Student: The target is a putative quinol monooxygenase from Solirubrobacterales.

Target sequence: MTPSAQVVVTAIVNVKPEARDEALAALTTGIEGTHGEEGCIAYALHEDTNQPARFVIVEKWATQAALEAHGQADHLKAMFAVVGPLLTEPPTIVFTQPLPVGDEDKSTI

Starting binder: LLRELQAELKKLNEAVLRVVQKSIREGRNLGYEEMTADDQRVWRAHMRQVALVEAEEERERRRARQ

Predicted complex (target, then binder):
Amino acid sequence: MTPSAQVVVTAIVNVKPEARDEALAALTTGIEGTHGEEGCIAYALHEDTNQPARFVIVEKWATQAALEAHGQADHLKAMFAVVGPLLTEPPTIVFTQPLPVGDEDKSTI
Amino acid sequence: LLRELQAELKKLNEAVLRVVQKSIREGRNLGYEEMTADDQRVWRAHMRQVALVEAEEERERRRARQ
Repeated sequence: MTPSAQVVVTAIVNVKPEARDEALAALTTGIEGTHGEEGCIAYALHEDTNQPARFVIVEKWATQAALEAHGQADHLKAMFAVVGPLLTEPPTIVFTQPLPVGDEDKSTI
Repeated sequence: LLRELQAELKKLNEAVLRVVQKSIREGRNLGYEEMTADDQRVWRAHMRQVALVEAEEERERRRARQ
């Protein structure tokens, strides 16, 4: 049986700049929970170097089912309880599949 | 009054979580336009608060520069 394709997600979370540190703390706690989820291969927080409090999360999930379970996780809900009122936009979430072209060592993350 | 504020924050958090969960189920980016009418109303109220706070902060910045 061929396993389900991995899902690579890029999420953008825009927060009021004055609330950057509060958002980062809540994101940190949520991410610690996320790293314990089955099927979480990567979940990596970044911040736009030109726009404080514009966070970018690059995620890799073993299966769509693992990603769906993540969407229901209590630590994700707890994170949004803090981050939701800090948002300046709804989160942007781009769902991708790898296209392994070129050098394999440089074409996947 | 505190109870009312907590209820409005809960509605906001649930609106955001709903659209995120739907995005995950559908495998595509969903935002304001894909929220329910009630969730859109809640999001618009939030954005009014964001705009009011930003306007006050800009006034303070202008005063500090003078």

Tutor: All structures and binding outcomes here are computed by a model, not measured.

Student: The first change is L17D. In its first helix, the binder's Leu17 packs against the target's Lys77 and Phe80. What happens?

Tutor: The design ranks far lower, so the starting binder remains the working design. Asp17 only grazes Lys77 and leaves Phe80. A short, charged side chain is probably a poor cover for an aromatic ring, even with a lysine nearby.

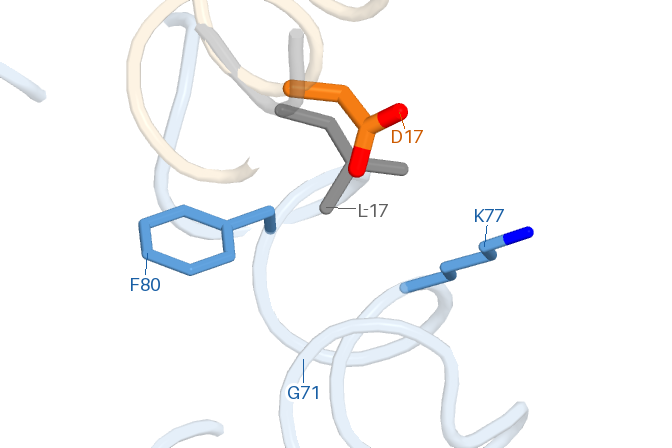
L17D beside the target's Lys77 and Phe80, with the old side chain gray, the new one orange and target residues blue. Throughout, dashed lines are the polar contacts of just the one model drawn; a bond that most other predictions lack is treated as absent in the text.

Student: What about L12N/N13K/R25K, on the same helix? Leu12 rests on the target's Pro85, Asn13 packs on its Ala81 and hydrogen-bonds to that backbone, and Arg25 brushes its Gln64 and Glu68.

Tutor: This also ranks far lower. Asn12 leaves Pro85 and just reaches the target's Gly84, Lys13 keeps the packing without the hydrogen bond, and Lys25 behaves like the arginine. Either loss could matter, but the changes can't be judged separately.

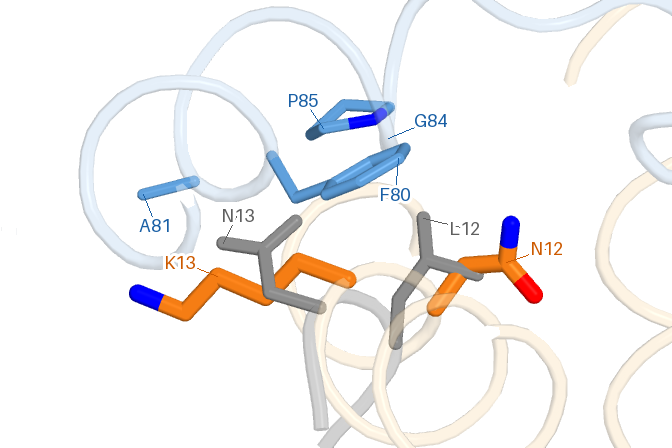
N13K and L12N with the target's Phe80, Ala81, Gly84 and Pro85.

Student: In the binder's second helix, Glu57 lies near a like charge, the target's Glu18. What does E57D do?

Tutor: The rank is about the same, and Glu57 stays. Asp57 is still negative and still near Glu18, so any repulsion presumably remains.

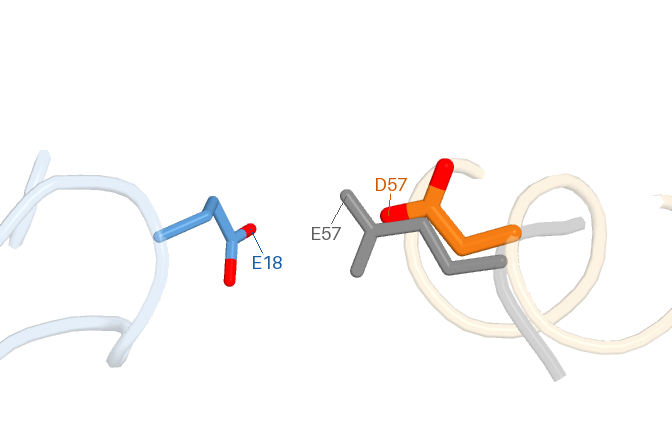
E57D near the target's Glu18.

Student: Trp43, also in the second helix, packs on the target's Leu87, Glu89 and Pro90. How does W43V fare?

Tutor: It ranks far lower. Val43 makes no lasting contact, and the binder's His46 moves its hydrogen bond from the target's Leu87 backbone to that of Pro85. Valine is nonpolar too, but seems much too small to reach the loop that the broad indole ring covers.

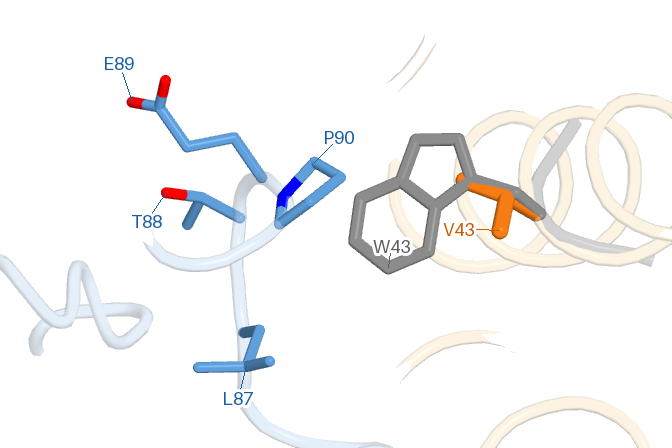
W43V with the target's Leu87, Thr88, Glu89 and Pro90.

Student: Next is N13W/L17V/I24M. Asn13 meets the target's Ala81, and Leu17 its Lys77 and Phe80. Ile24 packs on its Leu67, Glu68 and Phe95, with a backbone hydrogen bond to its Gln64.

Tutor: The combination ranks far lower. Trp13 packs on the target's Phe80, Gly84 and Leu87 and bonds to the Phe80 backbone, but Val17 loses steady contact. Met24 trades Leu67 and Glu68 for the target's Gly71. The binder's Val16 also leaves Phe80 and Leu87. Losing Leu17's packing may hurt, as with L17D, though it isn't isolated here.

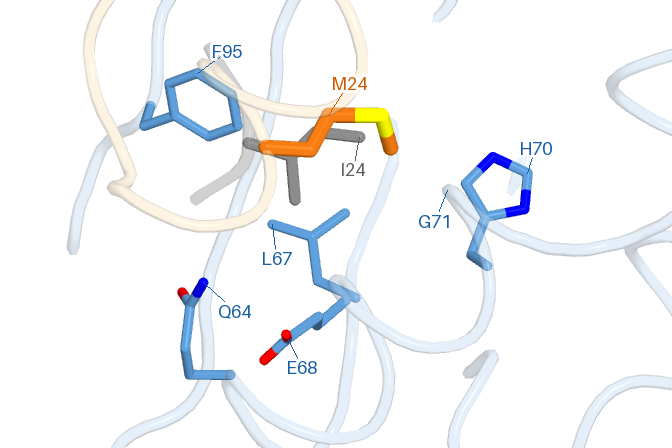
I24M among the target's Gln64, Leu67, Glu68, Gly71 and Phe95.

Student: And L12F alone, where the leucine rests on the target's Pro85?

Tutor: That ranks far lower. Phe12 packs on the target's Gly84 as well as Pro85, while the binder's Val16 loses the target's Pro91. The ring might nudge the helix out of place, but the contacts don't explain so large a drop.

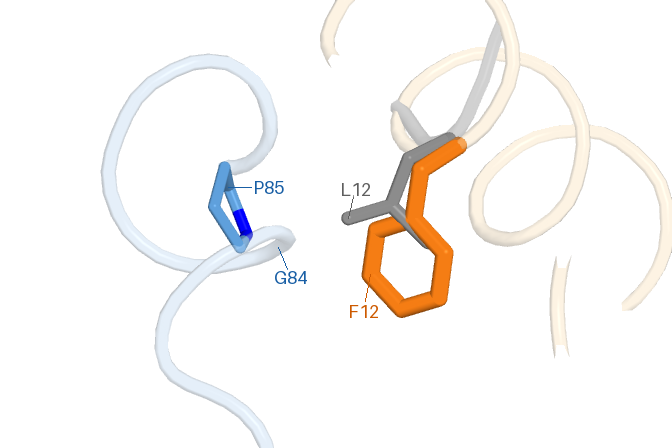
L12F with the target's Gly84 and Pro85.

Student: Leu30, in the loop between the binder's helices, only skims the target's Pro91. What comes of L30I?

Tutor: It ranks lower. Ile30 has no steady contact, and the binder's Val20 loses Pro91 too. Isoleucine branches right beside the backbone, which may suit this loop's shape less well.

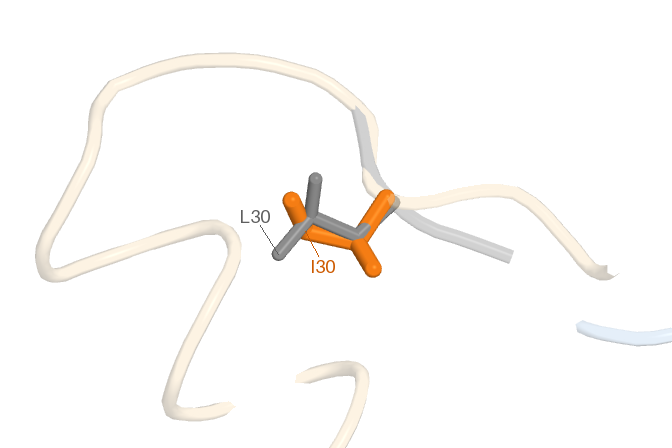
L30I, with no target residue close enough to be drawn.

Student: Then L9I/L12K/N13T. Both leucines pack on the target's Pro85, and Asn13 bonds to its Ala81 backbone.

Tutor: This design ranks lower. Ile9 makes only glancing contact, Lys12 still packs on Pro85, and Thr13 bonds to the target's Phe80 backbone instead. Looser packing at position 9 could contribute, as could placing isoleucine and threonine in a helix, since both favor it less than leucine does.

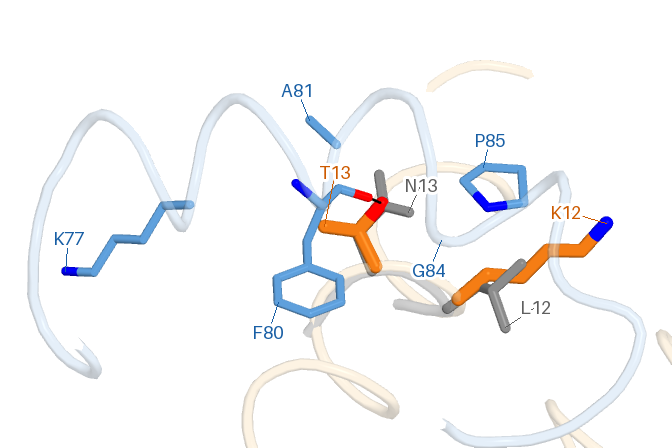
N13T and L12K with the target's Phe80, Ala81 and Pro85.

Student: How about N13E/R25Q/G31Q? Asn13 has its bond to the target's Ala81, Arg25 brushes its Gln64 and Glu68, and the binder's loop residue Gly31 grazes its Pro90.

Tutor: Lower again, so the working design is still the starting one. Glu13 packs on Ala81, but a carboxylate can't donate a hydrogen bond to a backbone carbonyl. Gln25 stays marginal, Gln31 has no steady contact, and the binder's Val16 and Val20 both leave the target's Pro91. The lost bond is only one possible cause.

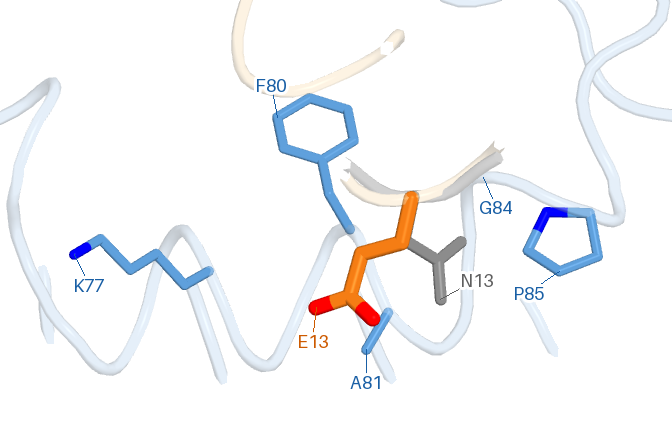
N13E with the target's Phe80, Ala81 and Pro85.

Student: What if R25V comes alone, given Arg25's light touch on the target's Gln64 and Glu68?

Tutor: The rank is essentially unchanged, and Arg25 is kept. Valine brushes the same residues, which suggests the positive charge adds little despite the nearby glutamate.

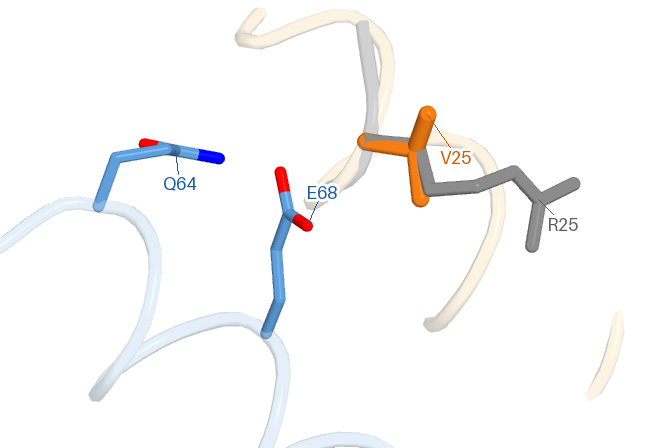
R25V with the target's Gln64 and Glu68.

Student: Met47, a helical turn beyond Trp43, packs on the target's Thr88. What does M47F do?

Tutor: It ranks higher and becomes the working design. Phe47 lies along the target's Leu87, Thr88, Glu89 and Pro90. A flat, rigid ring probably covers this loop better than flexible methionine. Elsewhere, the binder's Asn13 moves its hydrogen bond from the target's Ala81 to Phe80, and Leu12 leaves the target's Pro85.

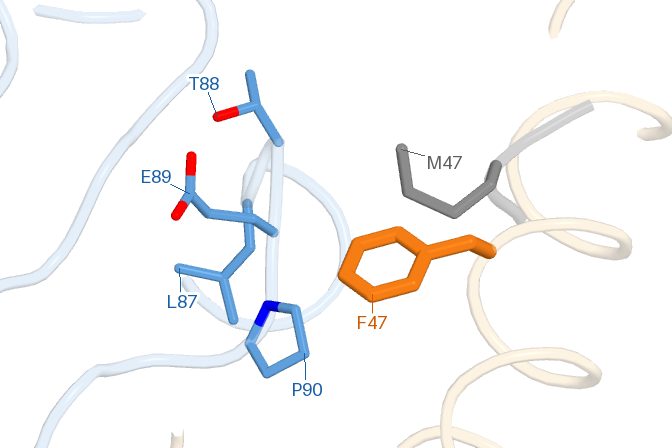
M47F with the target's Leu87, Thr88, Glu89 and Pro90.

Student: On that background comes S23A/L30F/E34L. Ser23 just reaches the target's Phe95, and Glu34, in the binder's loop, has no steady contact. Leu30 now packs on the target's Pro91 and Ile93 and pairs backbones with Ile93.

Tutor: This ranks higher, and all three changes join the working design. Phe30 keeps the leucine's partners and hydrogen bond, Ala23 still grazes Phe95, and Leu34 stays off the target. The ring may fit more snugly, or alanine may steady the helix, but the contacts don't show which change helps.

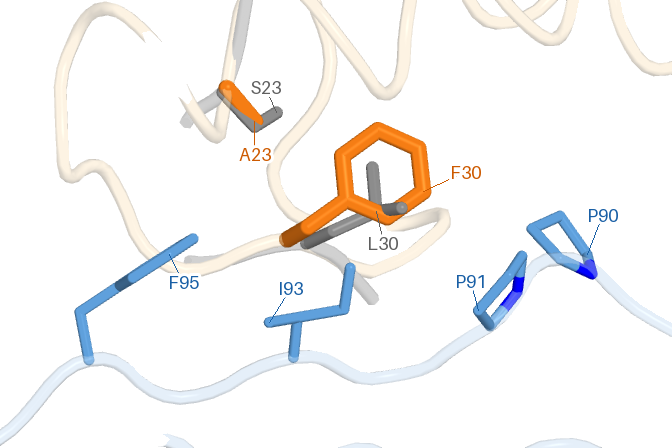
L30F and S23A with the target's Pro91, Ile93 and Phe95.

Student: In this working design, the first helix's Val20 hardly touches the target's Ile93. What about V20I?

Tutor: It ranks about level, so valine stays. Ile20 reaches the target's Phe80 and Pro91, yet the added packing brings no clear gain in predicted binding.

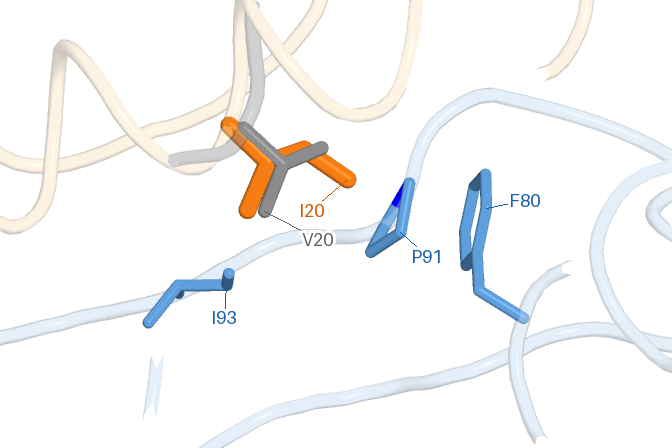
V20I with the target's Phe80, Pro91 and Ile93.

Student: Now V16A/R28K/H46F. Val16 packs on the target's Phe80, the binder's loop residue Arg28 skims its Phe95, and His46 bonds to its Gly84 backbone.

Tutor: The rank hardly moves, and none is carried forward. Ala16 and Lys28 keep the old contacts, while Phe46 swaps the hydrogen bond for packing on the target's Gly84 and Pro85. The binder's Leu9 and Asn13 lose their packing on Pro85, so gains and losses may cancel.

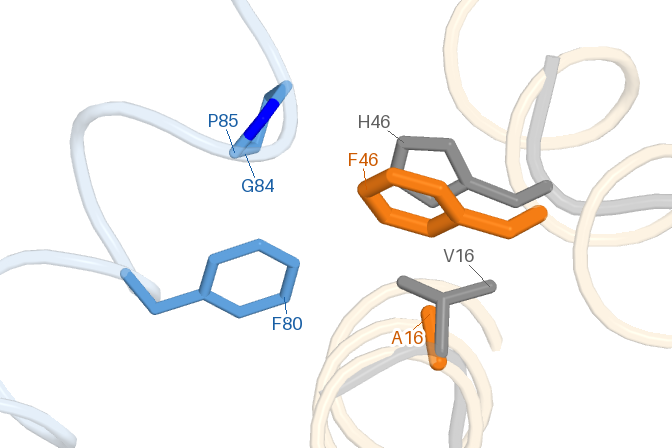
H46F and V16A with the target's Phe80, Gly84 and Pro85.

Student: And N13D/I24M/R25S? Asn13 packs on the target's Phe80 and Pro85 and bonds to the Phe80 backbone. Ile24 sits on its Leu67 and Phe95, and Arg25 brushes its Gln64, Glu68 and Gln72.

Tutor: The design ranks lower and is set aside. Asp13 keeps the packing but loses the bond. Met24 again leaves Leu67, touching the target's Gly71, Leu76 and Phe95, and Ser25 packs on Glu68. The binder's His46 also loses its bond to the target's Gly84. Since position 25 tolerated valine, positions 13 and 24 are the likelier causes.

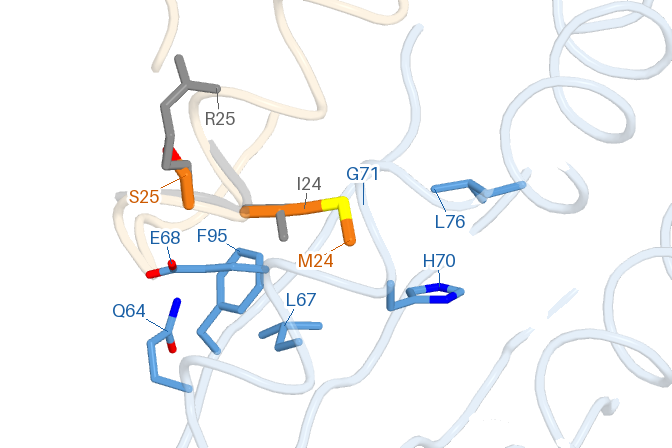
I24M and R25S with the target's Leu67, Glu68, Gly71, Leu76 and Phe95.

Student: What about L9K/F30E/E54W? Leu9 packs on the target's Pro85, and Phe30 on its Pro91 and Ile93. Glu54, in the second helix, now forms a salt bridge with its Lys16.

Tutor: It ranks far lower. Lys9 still packs on Pro85, but Glu30 only grazes Ile93 and loses the backbone pairing, while Trp54 has no steady contact. A charge probably suits the nonpolar patch poorly, and losing the salt bridge may add to the cost.

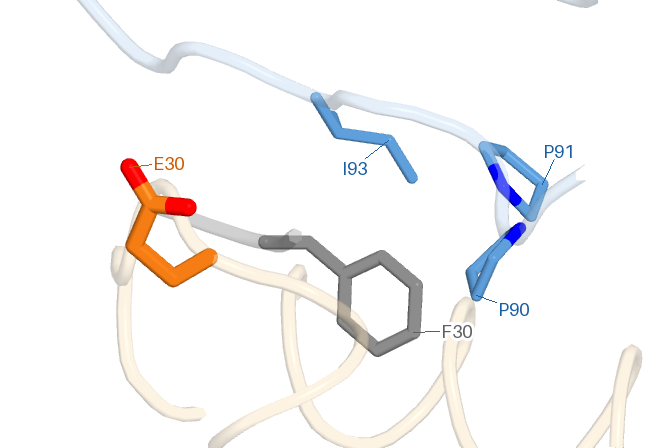
F30E with the target's Pro90, Pro91 and Ile93.

Student: Which design is best overall?

Tutor: The one carrying S23A/L30F/E34L/M47F. It ranks far higher than the start, and its interface is predicted with confidence.

Final binder: LLRELQAELKKLNEAVLRVVQKAIREGRNFGYELMTADDQRVWRAHFRQVALVEAEEERERRRARQ

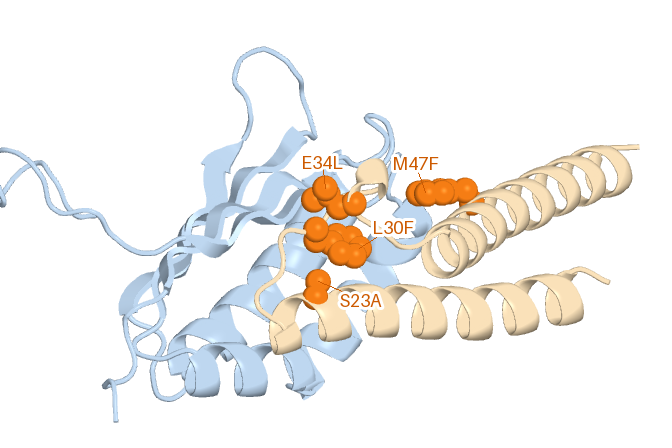
The final complex, with the target pale blue, the binder pale orange and side chains that differ from the start as orange spheres.

Student: So what does this target want from a binder?

Tutor: The predictions favor large aromatic side chains over the target's loop from Leu87 to Pro91, supplied by the binder's Trp43 and Phe47. They also favor nonpolar Leu17 against the target's Lys77 and Phe80. These three have the clearest support, from changes made alone.

In the binder's loop, leucine or phenylalanine at position 30 can cover the target's Pro91 and Ile93 while pairing with its strand. With less certainty, the predictions favor Asn13 bonding to the target's backbone, Ile24 on its Leu67 and Phe95, and Glu54 near its Lys16. Binder positions 20, 25 and 57 tolerate the single changes tried.

They argue against shrinking Trp43, putting an acid at binder position 17 or probably 30, and placing isoleucine at 30 or phenylalanine at 12. Extra contacts alone don't ensure better predicted binding.